Side-chain preferences of a minibinder for a Paraliobacillus helix-turn-helix protein

The target is an HTH cro/C1-type domain-containing protein from Paraliobacillus, and the sequence used here may be only one domain of it. Its binding site is almost entirely helical, combining aromatic and aliphatic surfaces with polar and charged side chains, many of them lysines and glutamines.

The target sequence is: MILNQLPANIKYYRNRNNWTQQQLANELNISRSVIAKWENGDVTPDLHAVVKLSILFNQPIDYLIGIGSKTAHQLSEFQQLYQAKAEEPDVYNNELAEILDYLTKHPMLKEQIQEMQHIPIKKQKAIHRMLKSIIAESKRL

The starting design, a 72-residue minibinder of two helices joined by a loop, is: SRREEIEAQMDELSARFKQFMKEAEELKQEDGVDEEELEEFVAFQVRIFFILFLLLLQELQQAEAEEAAAAQ

Modelled complex:
């Protein structure tokens, strides 16, 4: 299973930071019982939680979840380039988690975003410019 | 299989991302390009690619969990 290493890795990096389960829970603003269930494999963290763990432990997501070498390589390439383009680390954590949750709940929007990947780059850039203008105008009201 | 379909989509997204970065670099070399606007747009698109890849990874995890449950 793709996440079968995650329980062991959570425990390992927690111990590496010399944190108790309660101290890790405090850093993540969740209960200690959730941490215990994650480390026992009783509950699998959702992707939002994995992103938070990646930042807190300063470890790439692929190392935490122990995925296959091909998938790990692909994920690492995306993560490295994302971090190189990120302006602020805190925005990376909160914004990404919120966007993932939103798109999971709105599959039509996700599909539309996927379709945009296949139009010419100049048109994608024009759409981005128009979206910025719409958002800026909405904030003025 | 569902797992293989998801893995193929991940491969396609990775290839499309590499092509996008190549096209963005070519666009940067064009006359009259607003470099600040282009860099902002590229940062936005890199984020989109990463988000889409993470969503596929989540689908892969679900497919693998379903396979494991069915094998029990």
């Amino acid at each position: 299973m793709i996440l079968n290493q995650l329980p062991a890795n959570i425990k390992y990096y927690r111990n590496r930071n010399n944190w108790t389960q309660q101290q890790l829970a405090n850093e993540l603003n969740i209960s200690r019982s959730v941490i215990a269930k994650w480390e026992n494999g009783d509950v699998t963290p959702d992707l939002h939680a994995v992103v938070k763990l990646s930042i807190l432990f300063n470890q790439p997501i692929d190392y935490l979840i122990g995925i296959g070498s091909k998938t790990a390589h692909q994920l690492s390439e995306f993560q490295q380039l994302y971090q190189a383009k990120a302006e602020e680390p805190d925005v990376y954590n909160n914004e990404l988690a919120e966007i993932l949750d939103y798109l999971t709940k709105h599959p039509m929007l996700k599909e539309q975003i996927q379709e945009m990947q296949h139009i010419p780059i100049k048109k994608q850039k024009a759409i981005h410019r128009m979206l910025k203008s719409i958002i800026a105008e909405s904030k003025r009201l | 299989s569902r797992r293989e379909e998801i893995e193929a989509q991940m491969d396609e997204l990775s290839a499309r991302f590499k092509q996008f970065m190549k096209e963005a670099e070519e666009l940067k070399q064009e006359d009259g390009v607003d470099e600040e606007e282009l860099e902002e747009f590229v940062a936005f698109q890199v984020r989109i690619f990463f988000i889409l890849f993470l969503l596929l990874l989540q689908e892969l995890q679900q497919a693998e969990a379903e396979e494991a449950a069915a094998a029990q």

Every structure and every effect on binding described here is a computational prediction, not a measurement. Each step makes one mutation in the running best, which is initially the starting design, and compares the variant with it.

In the first step, introducing R16Q into the binder keeps its predicted affinity for the target about the same. R16, in the first helix, hydrogen bonds to the backbone of target Q117, whereas the shorter glutamine only grazes Q117 and H118. Elsewhere, binder E39 gains a salt bridge and A43 a packing contact, both with target K85, and binder F53 reaches target T71. The original hydrogen bond may be worth little, or these gains may offset its loss. The starting design remains the running best.

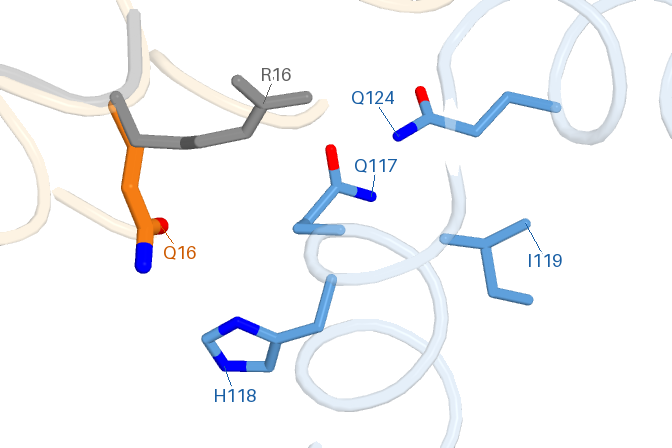
R16Q near target Q117, H118, I119 and Q124, with the old side chain in gray, the new one in orange and the target's residues in blue. Throughout, dashed lines are the polar contacts of just the one model drawn; a bond that most other predictions lack is treated as absent in the text.

With F50Y in place, the binder is predicted to match the running best. F50, in the second helix, lies against target F78, Q79, Y82, Y92 and L96. Tyrosine keeps most of this packing, trades Y92 for L75 and adds a hydrogen bond to Q79. The site seems to accept either ring, perhaps because the new bond only repays the cost of taking a hydroxyl out of water. F50 is retained.

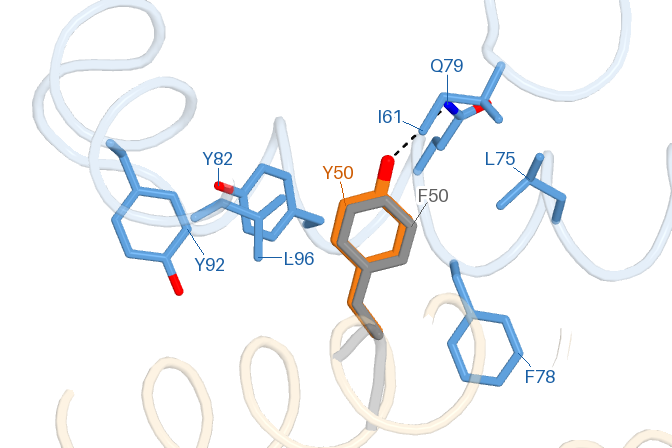
F50Y among target I61, L75, F78, Q79, Y82, Y92 and L96.

The E37R variant's computed binding falls far below that of the running best. E37, early in the second helix, rests on target K125 and forms salt bridges with both K125 and R129. The variant cannot be placed reliably on the target, so its contacts are unknown. The likely cause is charge reversal, since arginine would replace attraction to this basic patch with repulsion. The mutation is discarded.

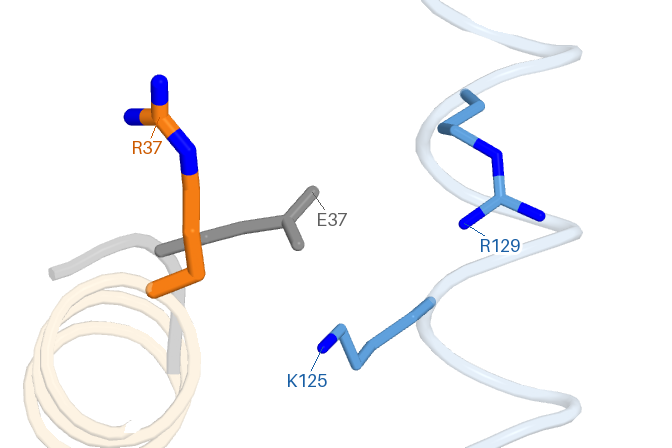
E37R beside target K125 and R129.

Comparing L52A with the running best gives a strongly negative prediction for binding. L52, in the middle of the second helix, fits against target I113, Q114 and Q117. With alanine, the model settles on no dependable arrangement of the complex. A methyl group probably leaves unfilled the space that leucine occupies against these residues, and L52 stays.

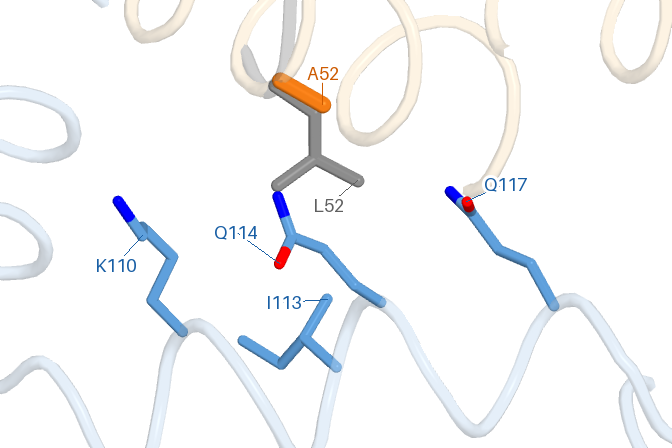
L52A with target K110, I113, Q114 and Q117.

The binder with F41W is a far weaker predicted hit than the running best. F41, in the second helix, is surrounded by target I121, Q124, K125 and H128. The tryptophan variant has no trustworthy binding mode to inspect. As both residues are aromatic, size and shape are the more plausible explanation: the indole may not fit where a phenyl ring does. F41 is kept.

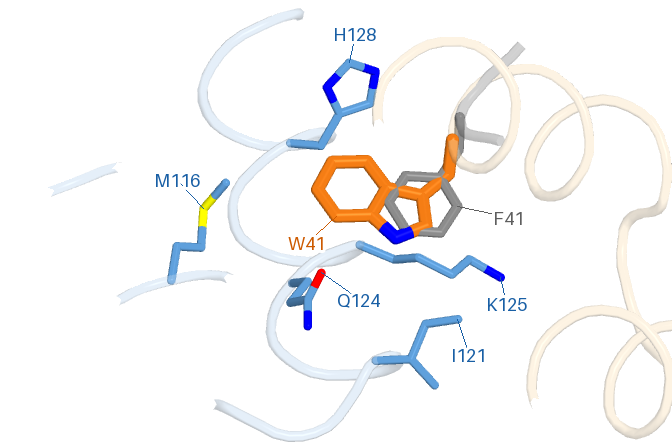
F41W among target M116, I121, Q124, K125 and H128.

Introducing I51F into the binder lowers its predicted affinity. Isoleucine and phenylalanine at this second-helix position both touch target L96 and I99, so the larger side chain finds no new partner. Meanwhile, binder F50 loses its packing on target Y82, and binder Q61 its contact with target L3. This suggests that the rigid ring disturbs how the helix sits on an aliphatic surface already suited to isoleucine. The running best is unchanged.

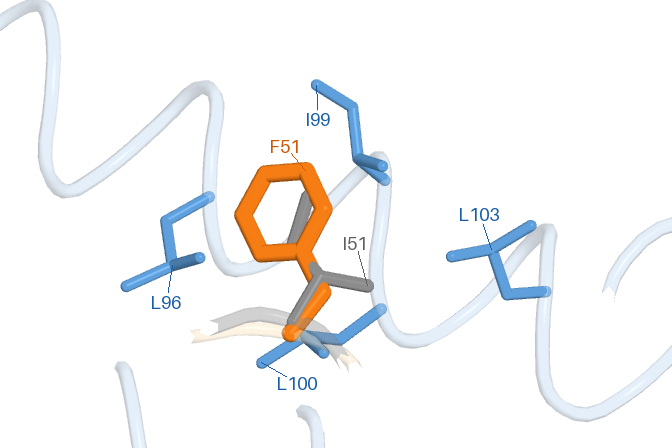
I51F facing target L96, I99, L100 and L103.

With V46R in place, the binder's modelled affinity is level with that of the running best. V46, in the second helix, touches target L81, Y82 and K85, while arginine contacts only L81. That less packing and a positive charge near K85 carry no evident cost suggests a forgiving position, perhaps one from which the charged tip can reach solvent. The mutation is not carried forward.

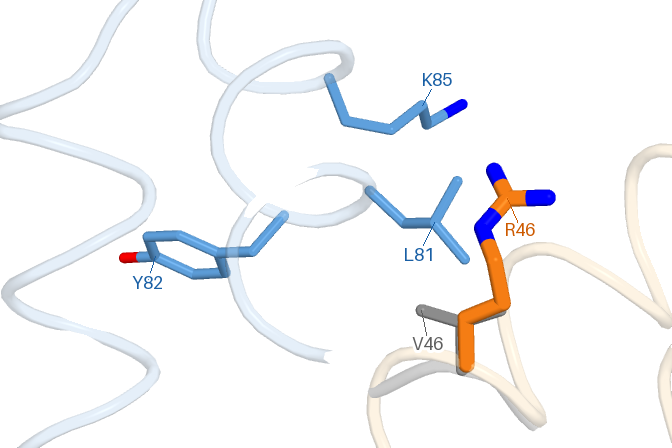
V46R next to target L81, Y82 and K85.

The F44Y variant is predicted to underperform the running best. Either ring at this position in the second helix packs against target H128, and the added hydroxyl gains no hydrogen bond to the target. Further along, contacts are lost between binder I48 and target I113 and between binder Q61 and target L3. An unpaired hydroxyl may shift the fit, although the local contacts do not explain the decline. F44 remains.

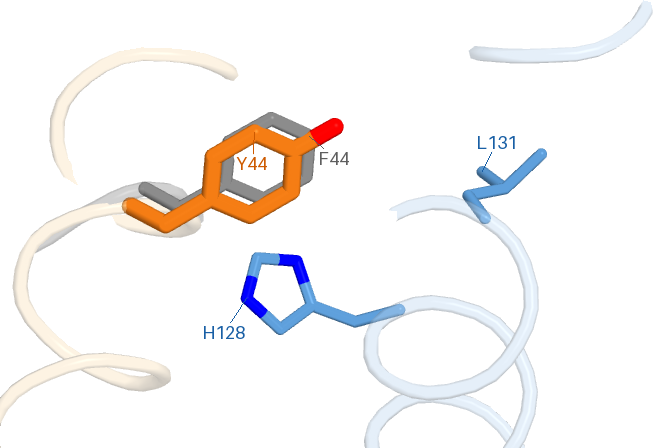
F44Y alongside target H128 and L131.

For F17R against the running best, the computed outcome is strongly positive for binding. F17, in the first helix, lies on target F78 and L81. Arginine preserves both contacts, presumably through its aliphatic stem, and adds a salt bridge to target E77. Binder L13 also comes to rest on target F78, and binder E39 pairs with target K85. The hydrogen bond from binder Q45 to target Q124 disappears, as does the packing of binder I48 on target I113. A flexible side chain with a polar end seems well suited to this boundary between hydrophobic and acidic surface, though the contacts alone cannot say which change matters most. The F17R variant becomes the running best.

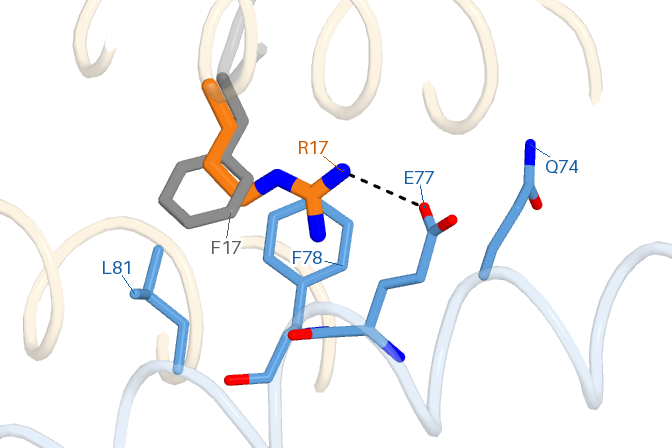
F17R with target Q74, E77, F78 and L81.

The binder with L60A is a predicted hit comparable to the running best. L60, late in the second helix, touches target I2 in the starting design but has no persistent target contact in the running best. Alanine just brushes I2, and binder E64 picks up a contact with target M1. The leucine apparently has little packing to lose, and the mutation is not adopted.

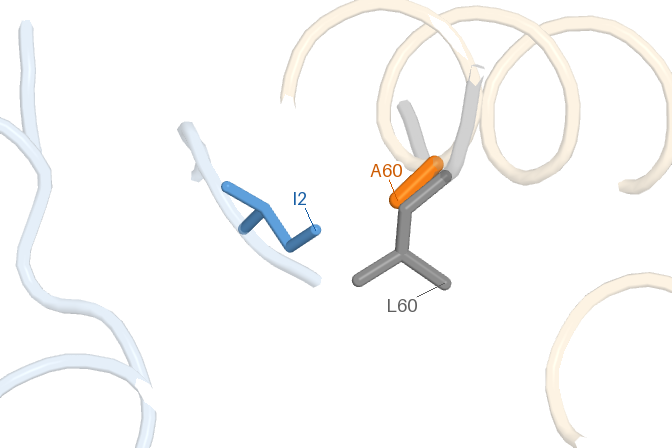
L60A near target I2.

Introducing L52Y into the binder leaves its predicted affinity essentially unchanged. Tyrosine keeps leucine's contacts with target I113 and Q114, gives up Q117, and extends to L103 and K110, hydrogen bonding to the backbone of K110. Binder R47 gains a contact with target Y92, while binder Q45 loses a hydrogen bond to target Q117. Taken with L52A, this suggests that the position needs hydrophobic bulk but allows some freedom of shape. The running best keeps its leucine.

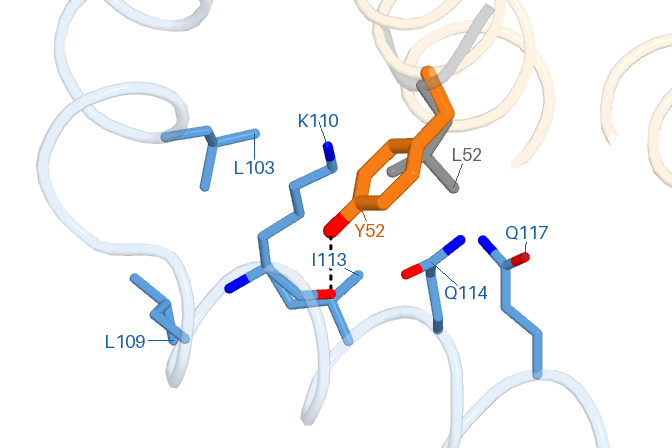
L52Y among target L103, L109, K110, I113, Q114 and Q117.

With Q61G in place, the binder is expected to bind about as well as the running best. Q61, late in the second helix, makes only a glancing contact with target I2, and glycine makes no lasting contact at all. Even a residue that tends to destabilize helices is tolerated, which implies that this position contributes little to the interface. Q61 is left as it is.

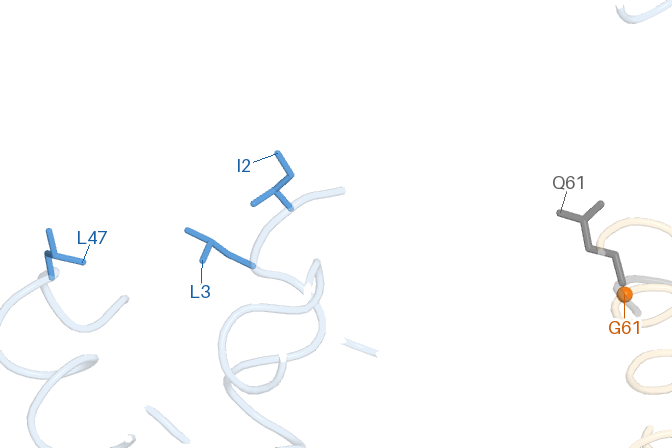
Q61G in the vicinity of target I2, L3 and L47.

The F49H variant's predicted binding outperforms that of the running best. F49, in the second helix, packs on target F78. Histidine maintains that contact and adds a hydrogen bond to target Q117, while binder Q45 regains its hydrogen bond to target Q124. The imidazole probably suits a position between an aromatic ring and an amide, since it offers a flat face to one and a polar nitrogen to the other. F49H joins F17R in the running best.

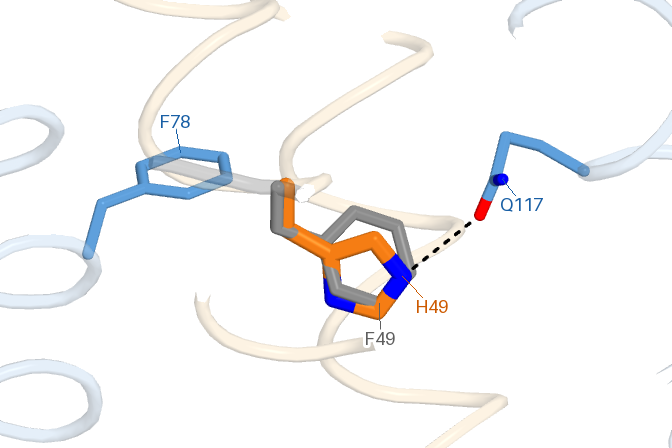
F49H with target F78 and Q117.

The reversion R17F, set against this running best, has a strongly negative computed effect on binding. Phenylalanine still covers target F78 and L81 but has neither arginine's packing on E77 nor its salt bridge. Binder L13, E39 and Q45 also lose their respective contacts with target F78, K85 and Q124. The preference for arginine over phenylalanine thus holds with H49 present, and R17 stays.

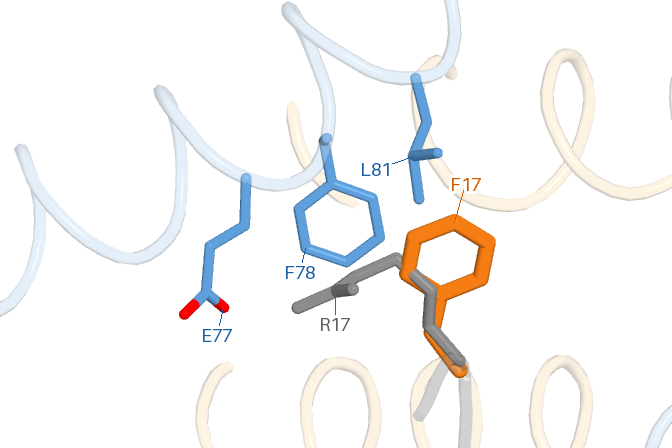
R17F beside target E77, F78 and L81.

The binder with K18V is a hit of similar predicted strength to the running best. K18, in the first helix, forms a salt bridge with target E77, whereas valine has no sustained contact with the target. The bridge appears dispensable, perhaps because it is exposed to water or because binder R17 already pairs with the same glutamate. The mutation is set aside.

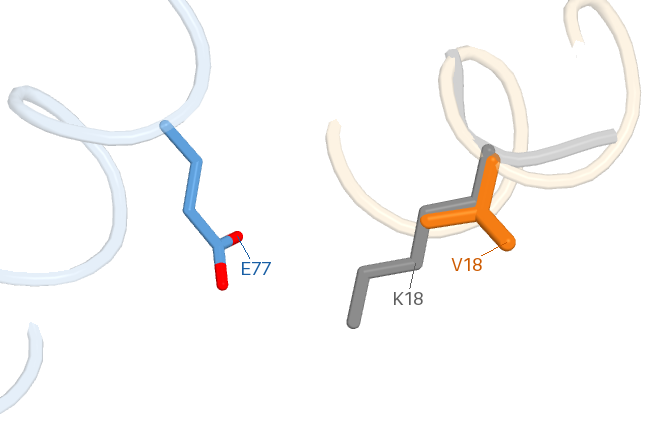
K18V near target E77.

Introducing A43S into the binder preserves its modelled affinity. Alanine and serine at this second-helix position both lie against target K85, and the hydroxyl adds no hydrogen bond to the target. The two small side chains seem interchangeable here, and A43 is retained.

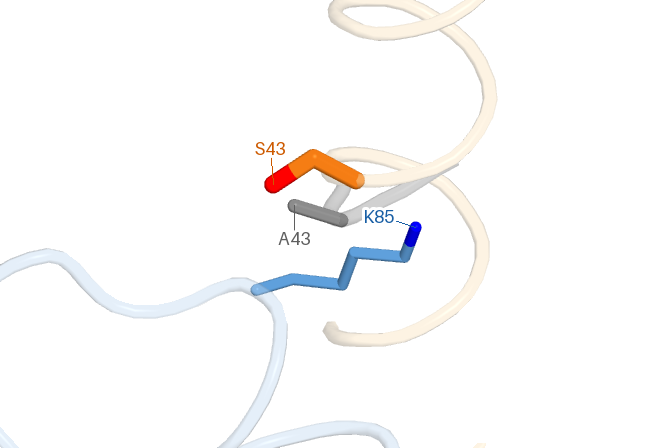
A43S against target K85.

With R17Q in place, the binder is predicted to perform much like the running best. Glutamine packs on target F78 and L81 but loses arginine's contact with E77, including the salt bridge. That bridge therefore cannot by itself explain why arginine does so much better than phenylalanine. An inference that fits all three residues is that the position favors a flexible side chain with a polar tip over a rigid, nonpolar ring. R17 is kept.

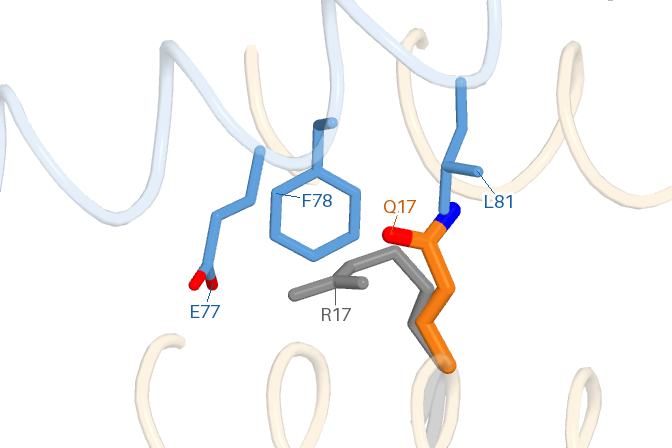
R17Q with target E77, F78 and L81.

The best design overall carries F17R and F49H. It is predicted to bind far better than the starting design, and its interface is modelled with confidence.

Its sequence is: SRREEIEAQMDELSARRKQFMKEAEELKQEDGVDEEELEEFVAFQVRIHFILFLLLLQELQQAEAEEAAAAQ

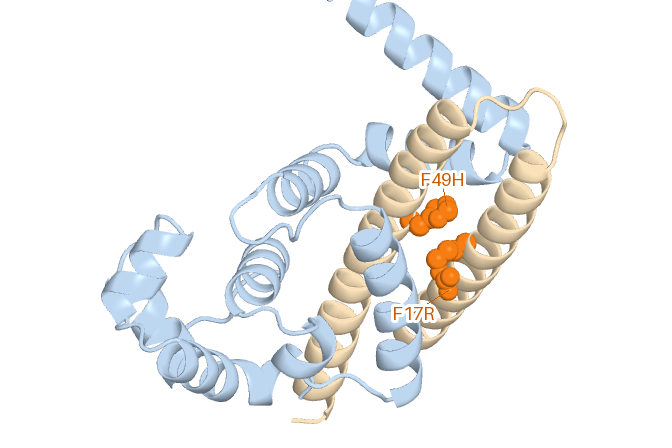
The whole final complex, with the target in pale blue, the binder in pale orange and the side chains that differ from the start as orange spheres.

For this target, the predictions favor a hydrophobic core along the binder's second helix. They prefer phenylalanine at 41, against target I121, Q124, K125 and H128, phenylalanine at 44, against H128, and isoleucine at 51, against L96 and I99. Position 50 takes phenylalanine or tyrosine near target F78 and Y82, and position 52 takes leucine or tyrosine against target I113 and Q114. Binder F53, L54 and L55 extend this core in the model, but their preferences are untested.

Around the core, the predictions favor polar side chains that can also pack: arginine or glutamine at binder position 17, over target F78 and L81, and histidine at 49, between target F78 and Q117. They also favor keeping glutamate at 37, opposite target K125 and R129. Binder positions 16, 18, 43, 46, 60 and 61 tolerate the substitutions tried. The choices to avoid, on the computed evidence, are phenylalanine at 17, a positive charge at 37, truncation to alanine at 52, and larger side chains such as tryptophan at 41, tyrosine at 44 and phenylalanine at 51.